User: The target is a DUF4296 domain-containing protein from unclassified Ignavibacteria, possibly just one domain of it, and the binder is an antibody Fv.

Target: MKLYFNKSSPAIFFTFVLFLCFNCSKEKIIEEDKLVLIYSDMLVAQDTINLSAAGLDSLRDAVLNKYDVNEQLYKTTLDYYNQDPDKWEVFFDKVIVHVGSLRKKPG

Starting design: VH: EVQLVESGGGLVQPGGSLRLSCAASGFFFDMYAMNWVRQAPGKGLEWVSWINPKSGRTYYADSVKGRFTISRDNAKNSLSLQMNSLRDEDTAVYYCAREKIPGSTLPMDVWGQGTTVTVSS VL: DIQMTQSPSSVSASVGDRVTITCRASQGIDINVAWYQQKPGKAPKFLIYAASNLHSGVPSRFSGSGSGTDFTLTISSLQPEDFATYYCLQTYSFPRTFGGGTKVEIK

In silico complex, binder last:
């Protein structure tokens, strides 16, 4: 990673760059509570419309756009979750709870 | 347009092996847990196996543990059941079924038409 | 494992009759019951989830009730197309277990 630094001191500049590289975690993923909303919206929408393969891609794009999330961030988030099956299991439990809350609209 | 189509059934001798497939279309396959359910001739429904949408976590009925392996290929929208050490009691119609998330109950809402497995000498 | 005891195993009824089918769980399962209809040579058809909620497109003559261990499926006025075998399913825990089925036959 390249960072722009003040020209005050080369030694401080080098140390700062090295420290940032070792401590930088650049991976940005969607917050789990937001991902629950995204996933739930996709599940609910699929129940209401008969879709072709092209229609399914359009649905995904529309839901991601609703939450101001691009496809690359979504893919990176799924790859993060794919590394640990227990993360997926915890996540799906939250999706179940959220979708259930939508069903209880009459109150 | 939501469809599940099973294939791979047939006649096999006891002790043999068979691999069933289920092709999915019309939904985001990788967002749904999947099941195999079987029905022996003249008998009721018996749940066989379940697989998580993405984690590969699986569960099996006691009657098939150690002999059957459920798997999925989300890139190909395909569910599989590898059946080894087959027995006469494994003779059945095998259905794949999609698990819906309508809150807390997780029912099987879409079923294929089934594929027949006959285990006979 | 949770056993689902379904009764009766069969019932003979006339068109217009009220038919009640029961399913008893061997332990408390809250509302984690679904009901299915199956006609000969066909895959099961999903009717009811969460003990009492009708799936989209299911006729209103079908209803479900119960919580805990005792569940019922009721057909308020039997129609010719309702002659089938009915199954309950518990989804509370693995392994999933079906009831033994109830065959509804014309009298």
């Amino acid at each position: 990673m390249k960072l722009y630094f003040n020209k005050s001191s080369p030694a401080i500049f080098f140390t700062f760059v090295l420290f940032l590289c070792f401590n930088c975690s650049k991976e940005k993923i969607i917050e789990e509570d937001k991902l629950v909303l995204i996933y739930s919206d996709m599940l609910v929408a699929q129940d209401t419309i008969n879709l072709s393969a092209a229609g399914l891609d359009s649905l995904r794009d529309a839901v991601l756009n609703k939450y101001d999330v691009n496809e690359q961030l979504y893919k990176t988030t799924l790859d993060y979750y794919n590394q640990d099956p227990d993360k997926w299991e915890v996540f799906f439990d939250k999706v179940i709870v959220h979708v259930g809350s939508l069903r209880k609209k009459p109150g | 347009e939501v469809q599940l189509v099973e294939s791979g059934g047939g006649l096999v001798q006891p002790g043999g092996s068979l691999r069933l497939s289920c092709a999915a279309s019309g939904f985001f396959f990788d967002m749904y847990a999947m099941n195999w359910v079987r029905q022996a001739p003249g008998k009721g429904l018996e749940w066989v196996s379940w697989i998580n949408p993405k984690s590969g976590r699986t569960y099996y009925a006691d009657s098939v543990k150690g002999r059957f392996t459920i798997s999925r290929d989300n890139a190909k929208n395909s569910l599989s059941l590898q059946m080894n050490s087959l027995r006469d009691e494994d003779t059945a119609v095998y259905y794949c079924a999609r698990e819906k998330i309508p809150g807390s109950t997780l029912p099987m809402d879409v079923w294929g038409q089934g594929t027949t497995v006959t285990v006979s000498s | 494992d949770i056993q689902m005891t379904q009764s009766p195993s069969s019932v003979s009824a006339s068109v217009g009759d009220r038919v009640t089918i029961t399913c008893r769980a061997s332990q408390g399962i809250d509302i984690n019951v679904a009901w299915y209809q199956q006609k000969p040579g066909k895959a099961p058809k999903f009717l009811i989830y969460a003990a009492s909620n009708l799936h989209s497109g299911v006729p209103s003559r079908f209803s479900g009730s119960g919580s805990g261990t005792d569940f019922t499926l009721t057909i308020s006025s039997l129609q010719p197309e309702d002659f089938a075998t009915y199954y309950c399913l518990q989804t509370y825990s693995f392994p999933r277990t079906f009831g033994g089925g109830t065959k509804v036959e014309i009298k």

How does this design sit on the target?

Expert: It lies against a largely helical surface, using its heavy-chain loops. Every structure and binding effect here is inferred by computation, not measured. H: and L: mark the binder's heavy and light chains, target residues have no prefix, and numbering is sequential along each chain.

In CDR-H1, H:F28 rests against Q46, L56 and R60, H:M31 against Y39, M42 and L43, and H:Y32 against L43 and Q46. CDR-H2 covers P85, W88 and F92, with H:R57 forming salt bridges to D86 and E89. In CDR-H3, H:R98 and H:K100 pair with D47, while H:I101 meets I96 and V99. This design is the first baseline.

User: What do you expect H:F28L to do to binding strength, if anything?

Expert: Probably nothing, so the baseline stays. Leucine loses the ring's contact with R60 but still meets Q46 and L56, and the backbone hydrogen bond to Q46 survives. A smaller hydrophobic side chain seems sufficient.

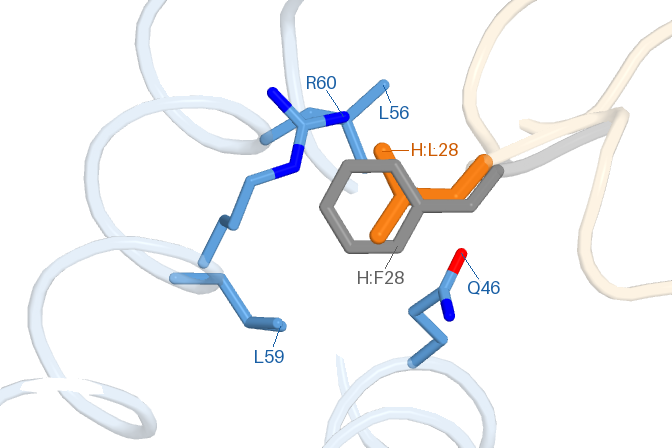
H:F28L beside Q46, L56, L59 and R60, with the old side chain gray, the new one orange and target residues blue. The close-ups each come from a single predicted structure, whose polar contacts are dashed; a bond that most other predictions lack is treated as absent in the text.

User: Is H:P53M likely to hurt the interaction?

Expert: Yes, it likely does. Methionine touches F92 just as proline does, so the contacts don't explain the loss. Proline's rigid ring may help shape CDR-H2.

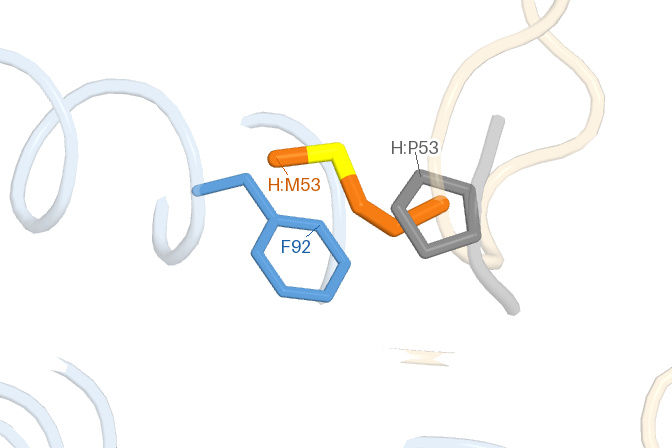
H:P53M next to target F92.

User: How would binding shift with H:R57K?

Expert: It would probably not shift, and arginine stays. Lysine gives up the salt bridges to D86 and E89 and only grazes E89. Those particular pairings appear dispensable, perhaps because a positive charge remains near the acidic patch.

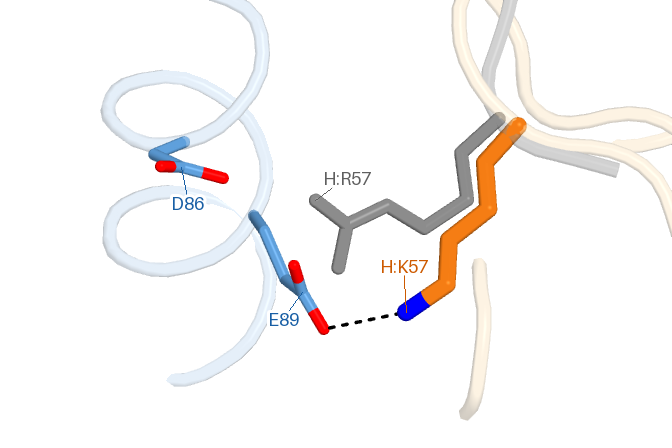
H:R57K near target D86 and E89.

User: If H:R57H were the only difference from the baseline, would binding remain the same?

Expert: No, it is predicted to decrease. A hydrogen bond to E89 replaces the salt bridges. Histidine is shorter than arginine or lysine and mostly uncharged, which suggests that charge or reach matters here.

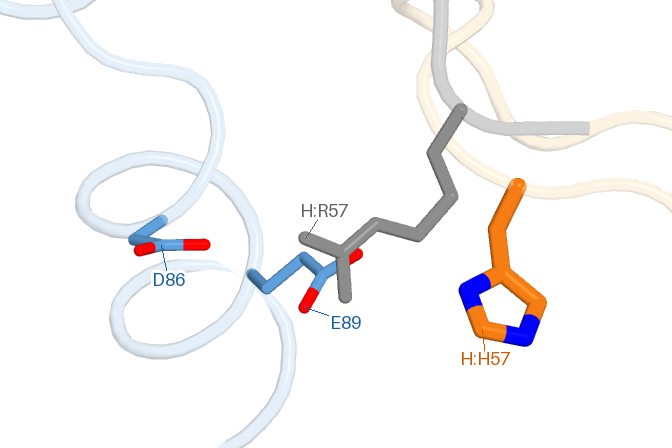
H:R57H with target D86 and E89.

User: Predict the consequence of H:P53V for target engagement.

Expert: Probably weaker engagement. Valine reaches W88 as well as F92, but neighboring H:K54 loses both aromatic residues, and H:R57 no longer lies against E89. Replacing proline seems to rearrange the loop, and new contacts elsewhere don't compensate.

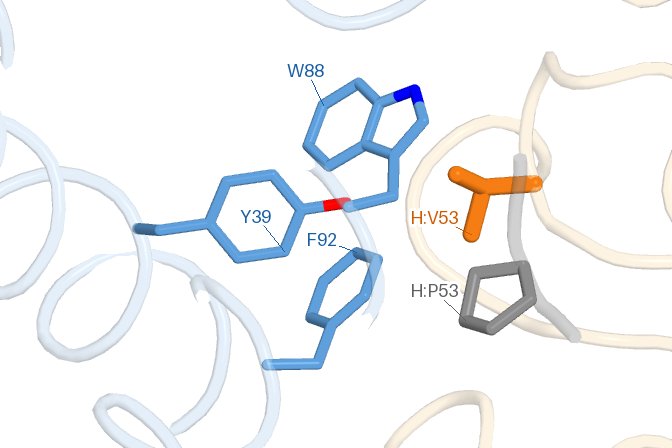
H:P53V among target Y39, W88 and F92.

User: What would you expect from H:Y32R?

Expert: It probably weakens binding. Arginine keeps the contacts with L43 and Q46, adding a hydrogen bond to Q46 and a salt bridge to D47, so contacts alone don't account for the result. Tyrosine's ring may suit the nonpolar L43 better, and D47 already has positive partners.

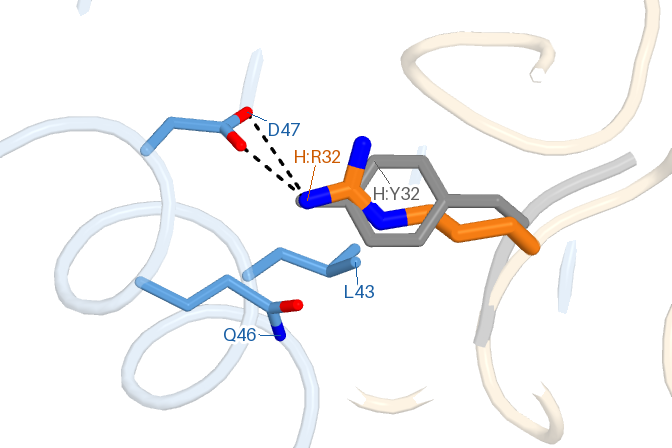
H:Y32R beside target L43, Q46 and D47.

User: Is H:P53W likely to harm the interaction?

Expert: Yes, the predicted harm is large. Proline fits against F92, whereas this candidate cannot be placed reliably on the target, leaving its contacts unknown. Tryptophan may add crowding to the loss of loop rigidity suspected with methionine and valine.

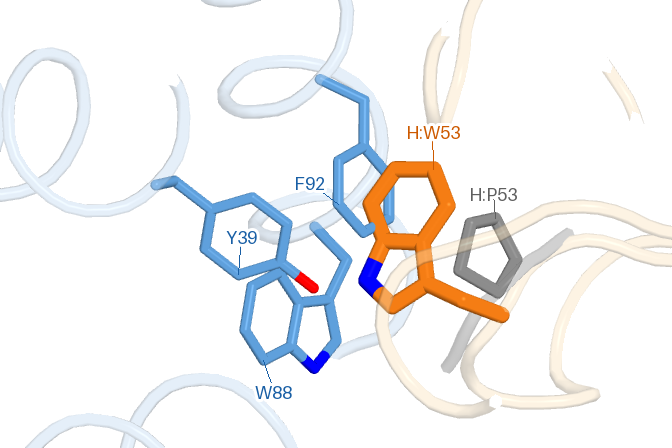
H:P53W laid onto the earlier design's pose, near target Y39, W88 and F92.

User: How would binding shift if the binder took on H:R57G?

Expert: It would likely weaken. Glycine has no side chain to offer D86 or E89 and makes no lasting target contact. Alongside lysine and histidine, this points to a preference for a long, positive residue.

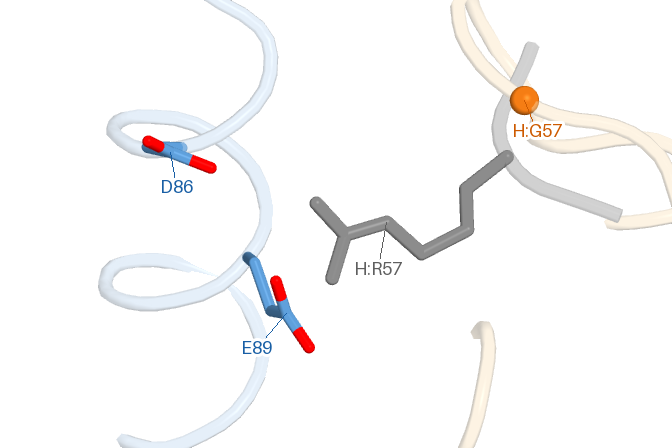
H:R57G opposite target D86 and E89.

User: With H:F27L alone, would binding stay the same?

Expert: No, it is expected to drop. Both residues only brush Q46 and L56, and H:Y32 even gains a hydrogen bond to Q46, so the interface offers no clear cause. Phenylalanine might support the shape of CDR-H1.

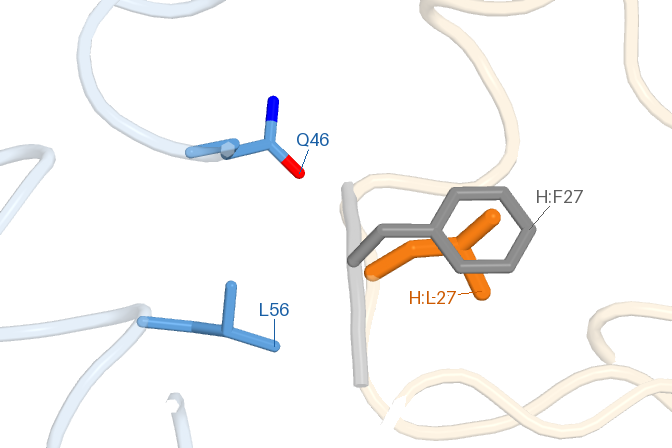
H:F27L near target Q46 and L56.

User: Predict the effect of H:G103L on engagement.

Expert: Probably stronger engagement, and this candidate becomes the baseline. In CDR-H3, glycine skims I96, while leucine skims V99. Neighboring H:P102 now settles against V99, and H:E1 gains a backbone hydrogen bond to N50. With so little direct contact, the benefit may come from restraining a flexible loop.

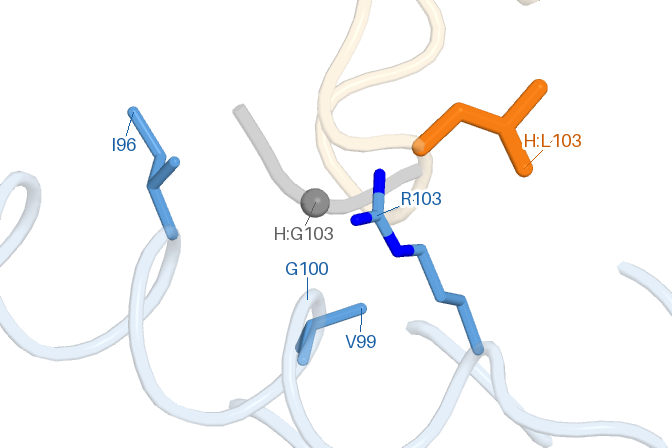
H:G103L alongside target I96, V99 and R103.

User: What, if anything, should H:N52H do to binding?

Expert: It probably strengthens it, so the change joins H:G103L in the baseline. Asparagine at this CDR-H2 position hardly reaches F92, whereas histidine lies against both W88 and F92. Its flat ring plausibly suits that aromatic patch. Elsewhere, H:F28 gains M42, and the H:E1 bond to N50 disappears.

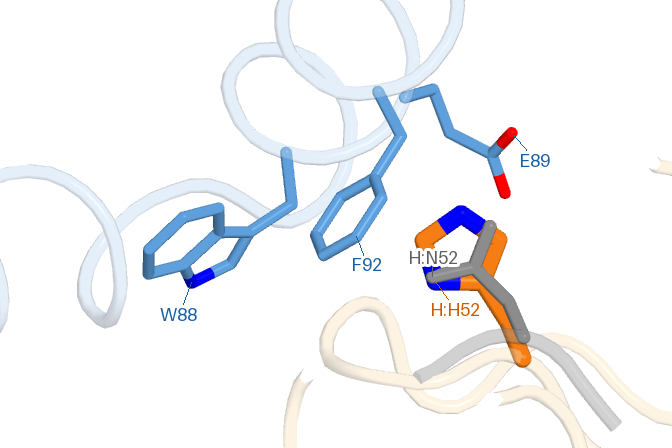
H:N52H beside target W88, E89 and F92.

User: On this baseline, is H:F28L likely to hurt?

Expert: No, the interaction probably stays the same, and phenylalanine remains. Leucine lets go of L59 and R60 but retains M42, Q46, L56 and the backbone hydrogen bond. Again, the ring's extra reach seems optional.

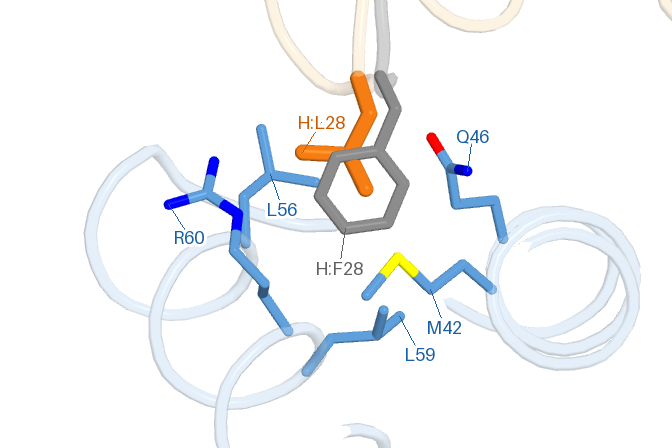
H:F28L among target M42, Q46, L56, L59 and R60.

User: How would binding respond to H:S55W?

Expert: It would likely weaken sharply. In the baseline, this CDR-H2 serine nestles against P85 and E89 and hydrogen-bonds to E89. Tryptophan keeps only P85. The spot appears to suit a small hydroxyl-bearing residue that can approach the carboxylate.

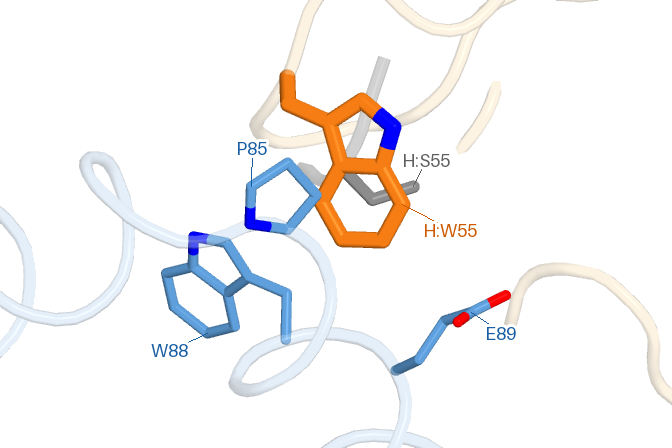
H:S55W near target P85, W88 and E89.

User: If only H:P102L differed from the baseline, would binding be unchanged?

Expert: No, it is predicted to increase, and the change is carried forward. Proline touches I96 and V99, while leucine keeps V99 and extends to L43, V44 and D47, with H:I101 picking up I96. The longer side chain seems to let CDR-H3 cover a mostly hydrophobic surface between helices.

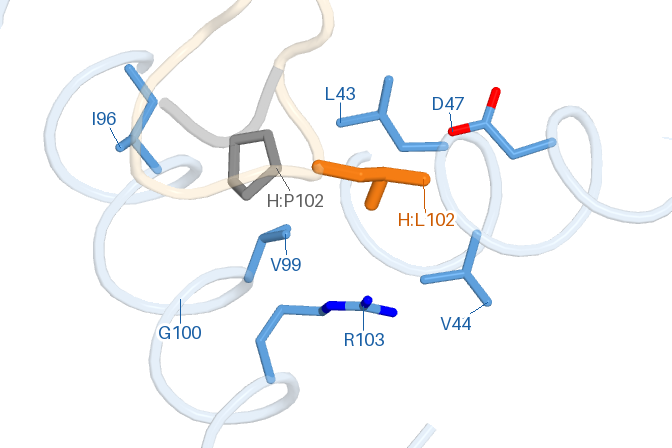
H:P102L amid target L43, V44, D47, I96 and V99.

User: Predict what H:G26I means for engagement.

Expert: Probably no change, so glycine stays. At this end of CDR-H1, glycine lightly touches L51 and L56, while isoleucine sits against L51 and S52. Closer contact at this edge of the site apparently adds little.

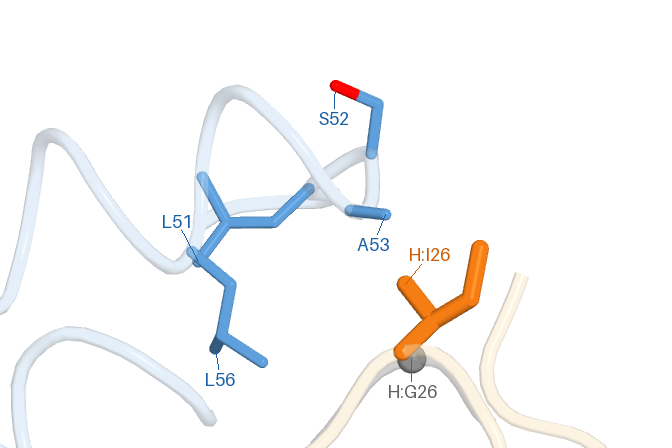
H:G26I beside target L51, S52 and L56.

User: What do you expect H:S55F to do?

Expert: It probably weakens binding greatly. Phenylalanine loses serine's contact and hydrogen bond with E89 and only grazes P85. As with tryptophan, a bulky ring seems a poor substitute for a small polar group.

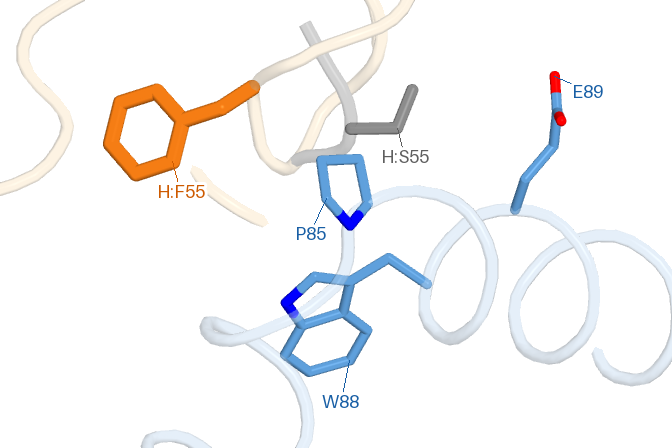
H:S55F with target P85, W88 and E89.

User: Is H:M31T likely to hurt the interaction?

Expert: Yes, it likely hurts badly. Threonine keeps Y39 and L43 and adds a hydrogen bond to Q46, but loses M42. H:Y32 also loses L43, and H:H52 loses W88. Methionine's long, flexible side chain may fill this hydrophobic patch and help seat both CDR-H1 and CDR-H2.

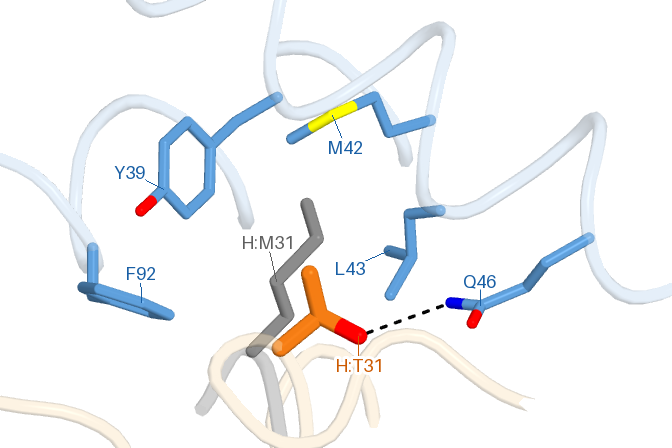
H:M31T among target Y39, M42, L43 and Q46.

User: Which design comes out best overall?

Expert: The one carrying H:N52H/H:P102L/H:G103L, which is predicted to bind far better than the start. Its interface is modelled with confidence, and H:L103 now rests against target R103.

Final design: VH: EVQLVESGGGLVQPGGSLRLSCAASGFFFDMYAMNWVRQAPGKGLEWVSWIHPKSGRTYYADSVKGRFTISRDNAKNSLSLQMNSLRDEDTAVYYCAREKILLSTLPMDVWGQGTTVTVSS VL: DIQMTQSPSSVSASVGDRVTITCRASQGIDINVAWYQQKPGKAPKFLIYAASNLHSGVPSRFSGSGSGTDFTLTISSLQPEDFATYYCLQTYSFPRTFGGGTKVEIK

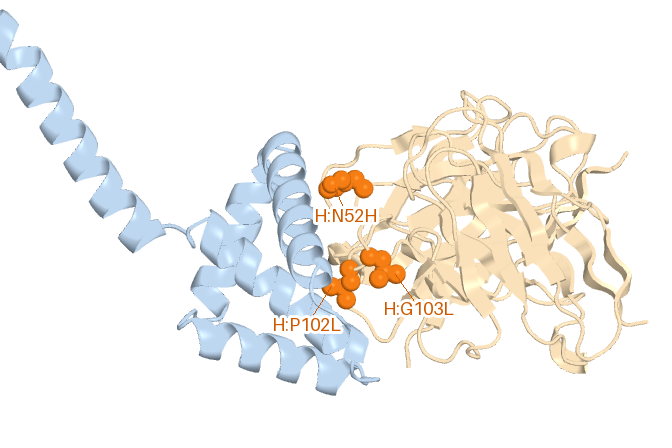
The whole final complex, with the target pale blue, the binder pale orange and the side chains of H:N52H/H:P102L/H:G103L as orange spheres.

User: What does this target want from a binder?

Expert: The predictions favor close, mostly nonpolar coverage of its helices. In CDR-H1, that means a long hydrophobic H:M31 on Y39, M42 and L43, aromatic H:Y32 beside it, and phenylalanine or leucine at H:28. In CDR-H3, they favor aliphatic H:I101 and H:L102 across L43, V44, I96 and V99, and leucine over glycine at H:103. H:K100 pairs with D47, though no candidate tests it.

In CDR-H2, they favor a histidine ring at H:52 against W88 and F92, proline at H:53, a small hydrogen-bonding serine at H:55, and arginine or lysine at H:57 near E89.

They argue against replacing H:P53, putting bulky rings at H:55, making H:31 short and polar, removing the charge at H:57, or trading H:F27 for leucine or H:Y32 for arginine. An added hydrogen bond or salt bridge does not by itself mean better predicted binding, so each change is best judged together with what its neighbors gain or lose.